Interviewer: A valine on one of the target's helices is ringed by side chains from two helices of our 94-residue minibinder. The target is a NIPSNAP domain-containing protein from Alkalihalobacillus.

Its sequence is: MTKELQIFMEYKVKQEMIEEYEKLMSSILQQLEVLGATDINWFVASDQPYLYVEMFKVETHRQYEEIKQIRQSTSEPIFGKMIPLIEGGEKKIHCWAFERKE

The starting binder is: SLEELREALDRLEELLEEAAKEFTPEIRREIIETMRRIRELVKDGDPKLGKLAKLQIKQARQANNKYAVPIARAMLERVRRYLEEREAAEAAAQ

Here is the predicted structure of the unmutated complex.
Amino acid sequence: MTKELQIFMEYKVKQEMIEEYEKLMSSILQQLEVLGATDINWFVASDQPYLYVEMFKVETHRQYEEIKQIRQSTSEPIFGKMIPLIEGGEKKIHCWAFERKE
Amino acid sequence: SLEELREALDRLEELLEEAAKEFTPEIRREIIETMRRIRELVKDGDPKLGKLAKLQIKQARQANNKYAVPIARAMLERVRRYLEEREAAEAAAQ
């Protein structure tokens, strides 16, 4: 049985787009749930301006790869709206998967 | 019944394998129909799962093929876990 994966998504939001980004995020988080994510959390860095992190779990490596690819797609109806708000665009939406060690 | 749920999950998996080979409008329609059947089989036993399934069906219907498949797979994986938990609970109760 493959272990559940802990996912981190990290990006910087353009300073002038913070309000629009935060208004969009309820839709973003719901779409993550639709794609199979659980334990979804949303953070802003306490000491790095405009740096946001999403943390969530997925059950399989395939789901991780699917979400990673979809989050970089400018044509996706919900996630694509976020990309113009991100400093550096889709190339700067970083995503990692980790397995729990205990 | 849990047997009907297992059959529906197996069918969805077959359809997703066929979609990986050739994603036709017919296969898409069958995926959506199977997702609806799965929701009907789980909504009374786990209302939160039923609500998520309803949203997944709505979004899969509206999505292009590229995005509909990941949504259907998310339902498959989540409901398969639910089925495993229910089967274990029934075995323990007997």
């Amino acid at each position: 049985m493959t272990k559940e994966l802990q996912i981190f998504m990290e990006y910087k939001v353009k300073q002038e787009m913070i309000e629009e980004y935060e208004k969009l995020m309820s839709s973003i988080l719901q779409q993550l749930e639709v794609l199979g994510a659980t334990d979804i959390n949303w953070f802003v860095a306490s000491d790095q301006p405009y740096l946001y992190v999403e943390m969530f779990k997925v059950e399989t490596h395939r789901q991780y790869e699917e979400i990673k690819q979809i989050r970089q797609s400018t044509s996706e109806p919900i996630f694509g709206k976020m990309i113009p708000l991100i400093e550096g665009g889709e190339k700067k939406i970083h995503c990692w998967a980790f397995e729990r060690k205990e | 019944s849990l047997e009907e749920l297992r059959e529906a999950l197996d069918r969805l998996e077959e359809l997703l394998e066929e979609a990986a080979k050739e994603f036709t409008p017919e296969i898409r329609r069958e995926i959506i129909e199977t997702m609806r059947r799965i929701r009907e089989l789980v909504k009374d036993g786990d209302p939160k799962l039923g609500k998520l399934a309803k949203l997944q069906i709505k979004q899969a219907r509206q999505a292009n093929n590229k995005y509909a498949v990941p949504i259907a797979r998310a339902m498959l994986e989540r409901v398969r876990r639910y089925l495993e938990e229910r089967e274990a609970a029934e075995a323990a109760a007997q």

Designer: Every structure and binding outcome here is computed, and none is measured. Each mutant is made from the incumbent, the best design so far, and compared with it.

Interviewer: In binder helix 3, Gln56 rests on that valine, target Val34, and hydrogen-bonds to its backbone. How does glutamine 56 to histidine compare with the incumbent?

Designer: It probably underperforms by a wide margin. The prediction finds no reliable bound arrangement. A rigid ring may be unable to reach the backbone as glutamine's flexible amide does.

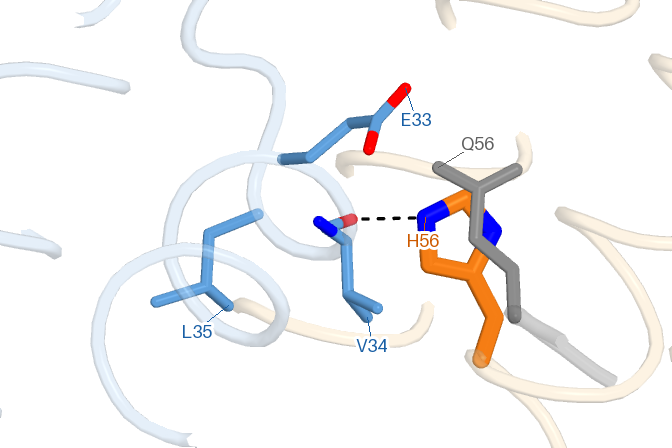
Glutamine 56 to histidine, with the old side chain in gray, the new one in orange, and target Glu33, Val34 and Leu35 in blue. These views use one predicted model apiece and draw its polar contacts as dashes; the discussion ignores those that don't recur across predictions.

Interviewer: Pro70, in binder helix 4, lies against target Glu66 and Ile70. Is proline 70 to glutamate a gain or a loss?

Designer: Seemingly a large loss, with no dependable placement predicted. The likely trouble is a negative charge set beside both an acidic side chain and a hydrophobic one.

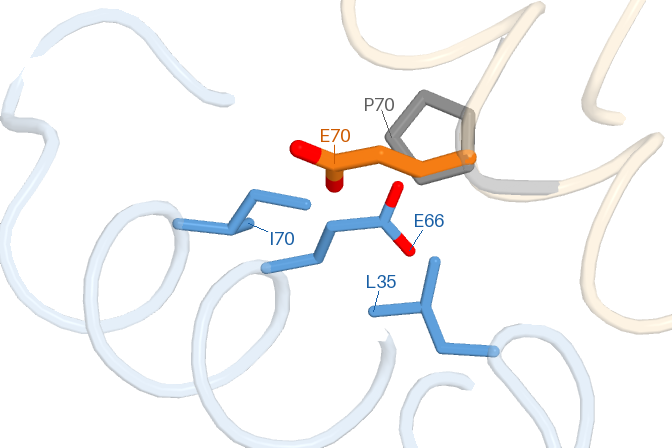
Proline 70 to glutamate, overlaid on the incumbent's pose, with target Leu35, Glu66 and Ile70.

Interviewer: Further along helix 4, Arg81 touches target Glu59 and forms a salt bridge with it. What is expected from arginine 81 to leucine?

Designer: Probably unchanged binding, so arginine stays. Leucine keeps the contact without the charge pair, which suggests that this bridge adds little here.

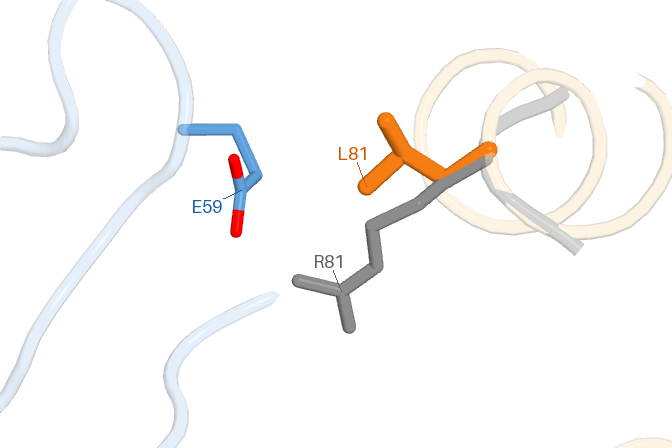
Arginine 81 to leucine, beside target Glu59.

Interviewer: On the same binder helix, Arg78 only grazes target Glu59. Evaluate arginine 78 to tyrosine.

Designer: It probably falls far short of the incumbent, and the modelled docking becomes uncertain. Arginine's faint contact does not explain so large an effect.

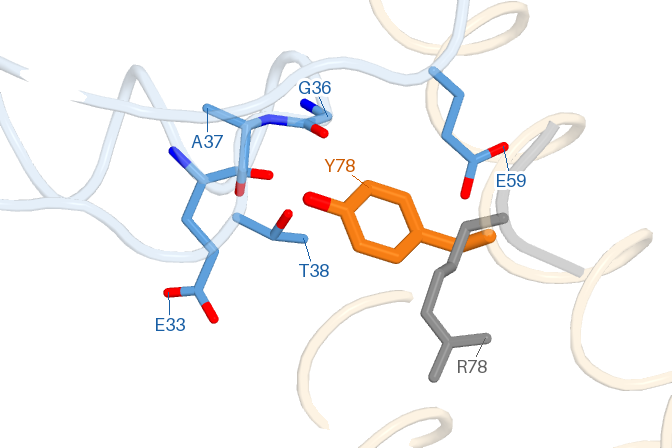
Arginine 78 to tyrosine, overlaid on the incumbent's pose, near target Gly36, Thr38 and Glu59.

Interviewer: Leu52, in binder helix 3, leans on target Glu33. Does leucine 52 to methionine help or hurt?

Designer: Seemingly neither; the prediction is a wash, and leucine remains. Methionine reaches target Val34 as well as Glu33, but the extra contact apparently earns little.

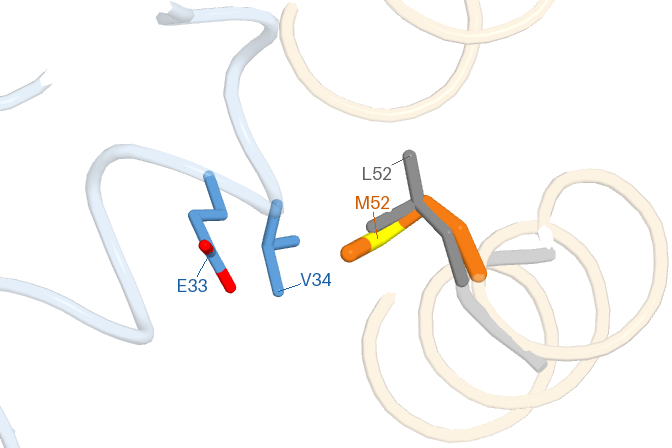
Leucine 52 to methionine, with target Glu33 and Val34.

Interviewer: Back at binder Gln56, with its hydrogen bond to the target's Val34 backbone, what should glutamine 56 to tyrosine do?

Designer: Probably diminish binding greatly. No convincing complex emerges. Tyrosine can form hydrogen bonds, but its hydroxyl sits beyond a bulky ring, presumably in no position to replace the amide.

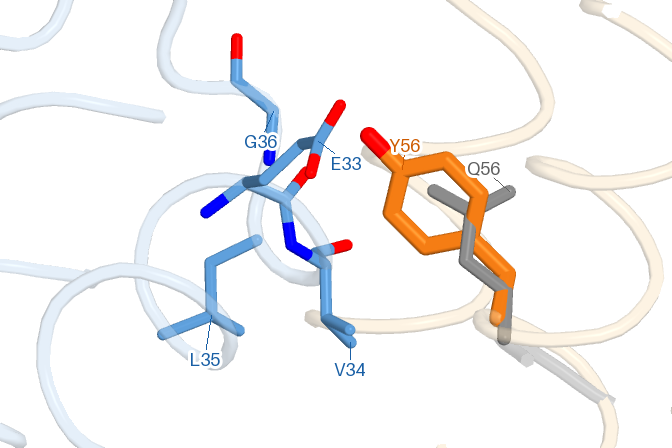
Glutamine 56 to tyrosine, overlaid on the incumbent's pose, along target Glu33 through Gly36.

Interviewer: How does leucine 52 to phenylalanine fare, at the binder's contact with target Glu33?

Designer: It probably underperforms badly, leaving the binder without a trustworthy placement. Since flexible methionine is tolerated, I suspect the broad, stiff ring is hard to accommodate.

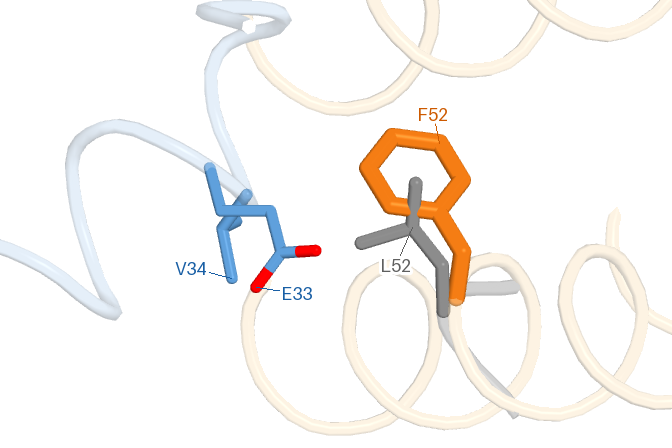
Leucine 52 to phenylalanine, overlaid on the incumbent's pose, beside target Glu33 and Val34.

Interviewer: Gln59, in binder helix 3, hydrogen-bonds to target Gln31 and touches Val34. Is glutamine 59 to leucine a gain or a loss?

Designer: A large predicted loss. Leucine still meets Val34, but its side chain cannot hydrogen-bond to Gln31. That polar link seems to supply something hydrophobic contact alone cannot.

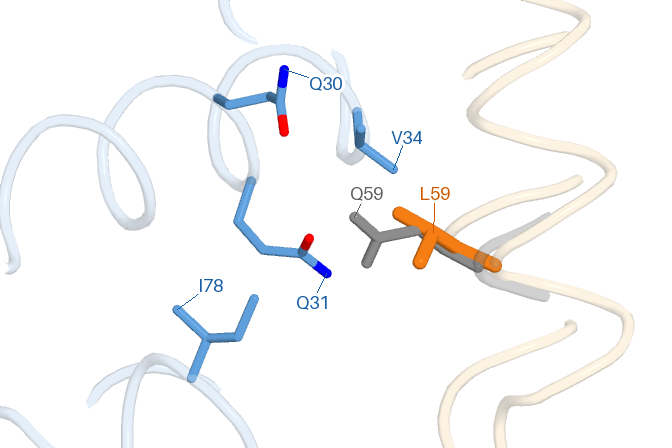
Glutamine 59 to leucine, among target Gln30, Gln31, Val34 and Ile78.

Interviewer: One helical turn away, binder Leu55 sits against target Gln30 and Val34. What is the expected outcome of leucine 55 to valine?

Designer: Probably improved binding, and this mutant becomes the incumbent. Valine leaves Gln30 and only brushes Val34, so added contact is not the explanation. Perhaps a shorter side chain lets the neighbouring binder glutamines settle more comfortably.

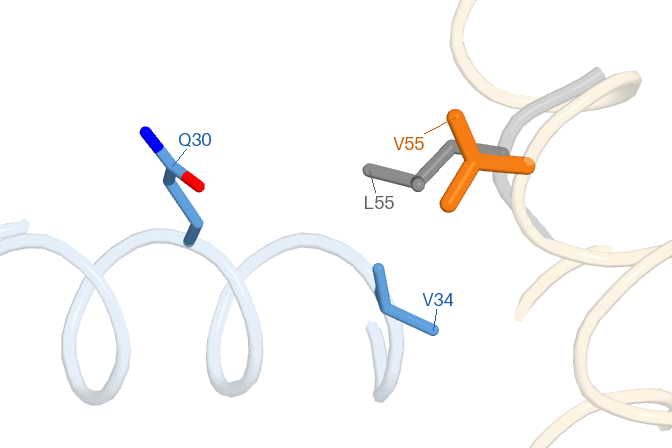
Leucine 55 to valine, facing target Gln30 and Val34.

Interviewer: With Val55 carried forward, binder Leu52 still touches target Glu33. Evaluate leucine 52 to isoleucine.

Designer: It probably matches the incumbent, so the swap is not kept. Like methionine, isoleucine contacts both Glu33 and Val34. Aliphatic side chains of about this size appear interchangeable here.

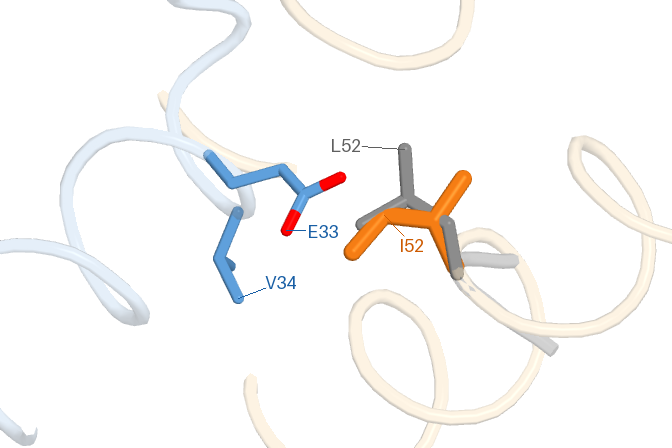
Leucine 52 to isoleucine, with target Glu33 and Val34.

Interviewer: Arg73, in binder helix 4, forms a salt bridge with target Glu66 but also lies against the like-charged target Arg62. Does arginine 73 to glutamate gain or lose?

Designer: It loses, by the prediction. Glutamate bridges to Arg62, but now has Glu66 as a like-charged neighbour. The reversal trades one repulsion for another, and arginine's longer chain may fit the surface better.

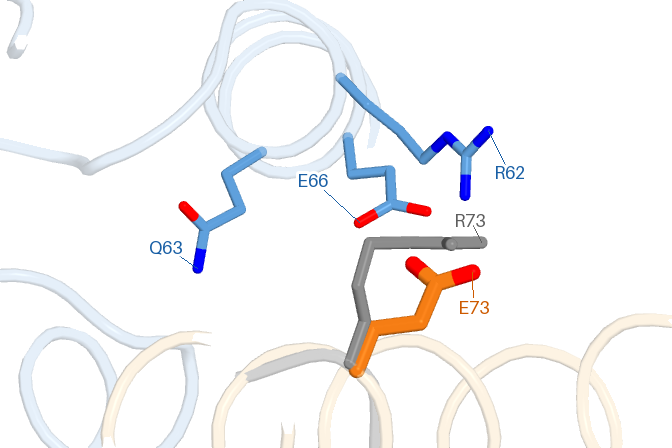
Arginine 73 to glutamate, near target Arg62, Gln63 and Glu66.

Interviewer: What is expected from arginine 73 to asparagine, which makes that binder position neutral beside target Arg62 and Glu66?

Designer: Probably diminished binding. Asparagine touches Arg62 but loses the Glu66 bridge, and binder Glu77 comes away from target Glu59 and Gln63. Together, these two mutants suggest that arginine's reach and salt bridge outweigh its repulsion.

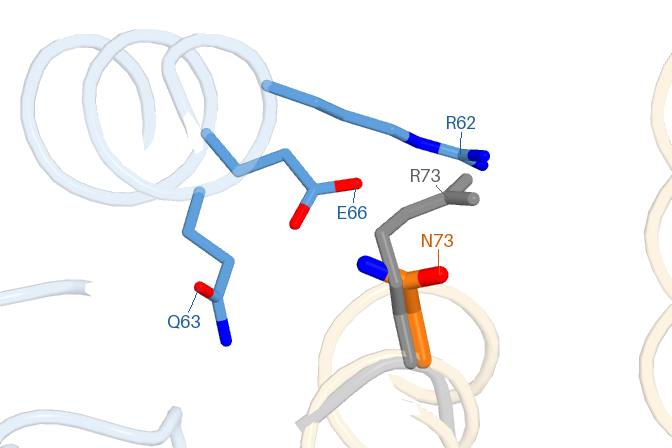
Arginine 73 to asparagine, near target Arg62, Gln63 and Glu66.

Interviewer: Next door, binder Ala74 rests on target Leu35. How does alanine 74 to glycine compare?

Designer: It probably outperforms the incumbent, and takes its place. Glycine lightly skims target Val34, Leu35, Gly36 and Gln63, while binder Arg73 gains contact with Gln63. Glycine usually costs a helix some stability, but losing the methyl group may let this one sit closer to the target.

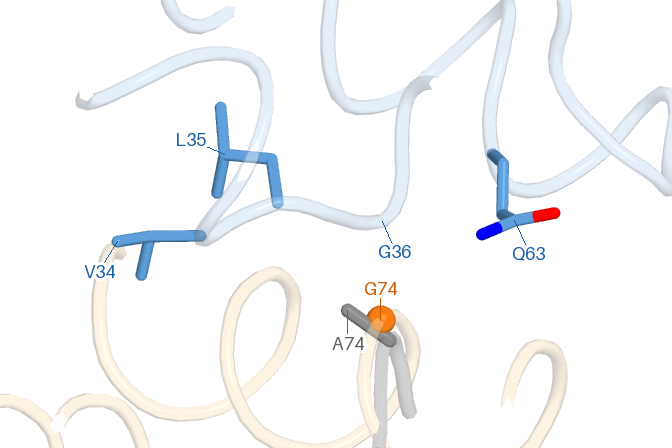
Alanine 74 to glycine, opposite target Val34, Leu35, Gly36 and Gln63.

Interviewer: The binder now carries Val55 and Gly74, and its Gln56 still holds the backbone of target Val34. Is glutamine 56 to phenylalanine a gain or a loss?

Designer: Seemingly a heavy loss, with no credible docking predicted. Phenylalanine's side chain cannot make that hydrogen bond. As with histidine and tyrosine, a ring appears to be a poor substitute for the slender amide.

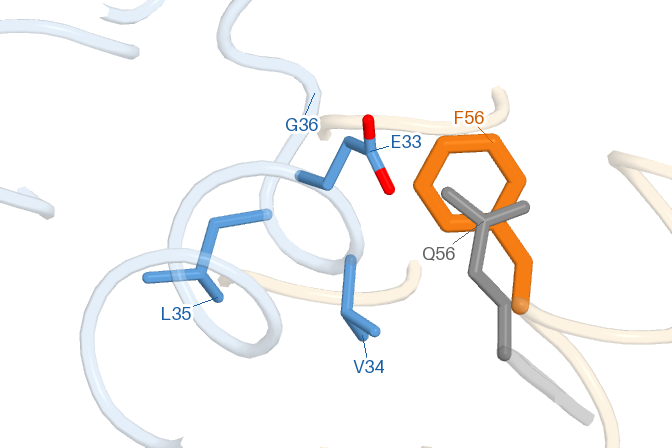
Glutamine 56 to phenylalanine, along target Glu33 through Gly36.

Interviewer: In this incumbent, binder Pro70 lies against target Glu66. What should proline 70 to asparagine do?

Designer: Probably weaken binding. Asparagine touches target Glu66 and Ile70. Nearby, binder Tyr67 gives up hydrogen bonds to target Ser73, Ser75 and the Glu76 backbone, gaining one to Gln31 and a contact with Leu35. The cost may come from placing a polar amide against hydrophobic Ile70.

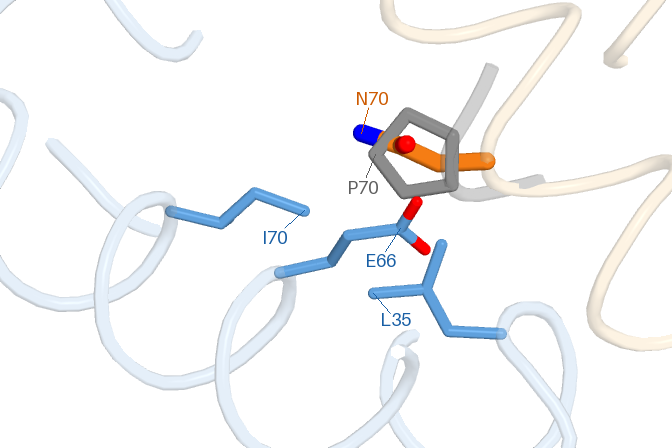
Proline 70 to asparagine, with target Leu35, Glu66 and Ile70.

Interviewer: Evaluate proline 70 to alanine, at that same binder contact with target Glu66.

Designer: It probably outperforms the incumbent, and the swap is kept. Alanine makes only glancing contact with target Leu35, Glu66 and Ile70, and Asn64, in a binder loop, gains a hydrogen bond to target Glu76. Binder Tyr67 changes partners just as it does in the asparagine mutant, so that shift alone cannot explain the gain. A small nonpolar side chain seems to suit this spot better than glutamate or asparagine.

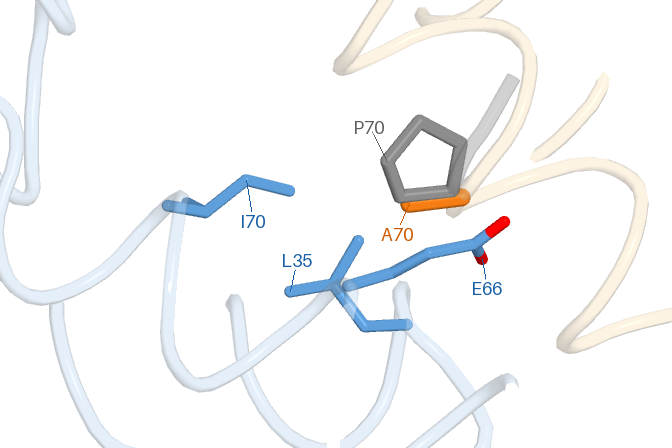
Proline 70 to alanine, with target Leu35, Glu66 and Ile70.

Interviewer: Which design comes out best overall?

Designer: The one combining leucine 55 to valine, alanine 74 to glycine and proline 70 to alanine. It is predicted to bind far better than the starting design, and its interface is modelled with confidence.

Its sequence is: SLEELREALDRLEELLEEAAKEFTPEIRREIIETMRRIRELVKDGDPKLGKLAKVQIKQARQANNKYAVAIARGMLERVRRYLEEREAAEAAAQ

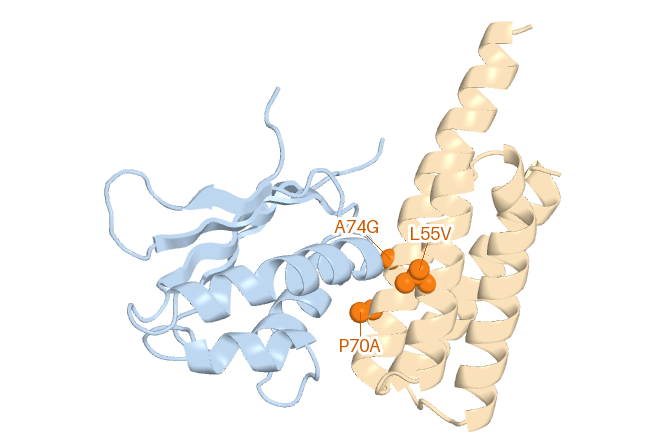
The whole final complex, with the target in pale blue, the binder in pale orange, and the side chains that differ from the start as orange spheres.

Interviewer: What does this target want from a binder?

Designer: The predictions favor glutamines at binder positions 56 and 59, both against target Val34, one bonding to its backbone and the other to Gln31. They also favor arginine at binder position 73, paired with target Glu66. Around these anchors they prefer small residues: valine at 55, alanine at 70 and glycine at 74. Each touches the target only lightly, so leaving room may matter more there than adding contact.

Other binder residues complete the modelled interface, though no swap tests them. Ile71 meets target Val34, Asn64 bonds to target Glu76, and Glu77 lies against target Glu59, Thr60 and Gln63. Binder Tyr67 bonds to target Gln31 while nestling against Leu35, Ile70 and Phe79.

There is some freedom at binder position 52, where leucine, methionine and isoleucine fare alike. Position 81 tolerates leucine in the starting binder, although its arginine bridges to target Glu4 and Glu59 in the final one. The predictions argue against aromatic rings at binder positions 52 and 56, leucine at 59, and glutamate or asparagine at 70 or 73. They also disfavor tyrosine at 78, where the retained arginine ends up resting on target Gly36 and Thr38.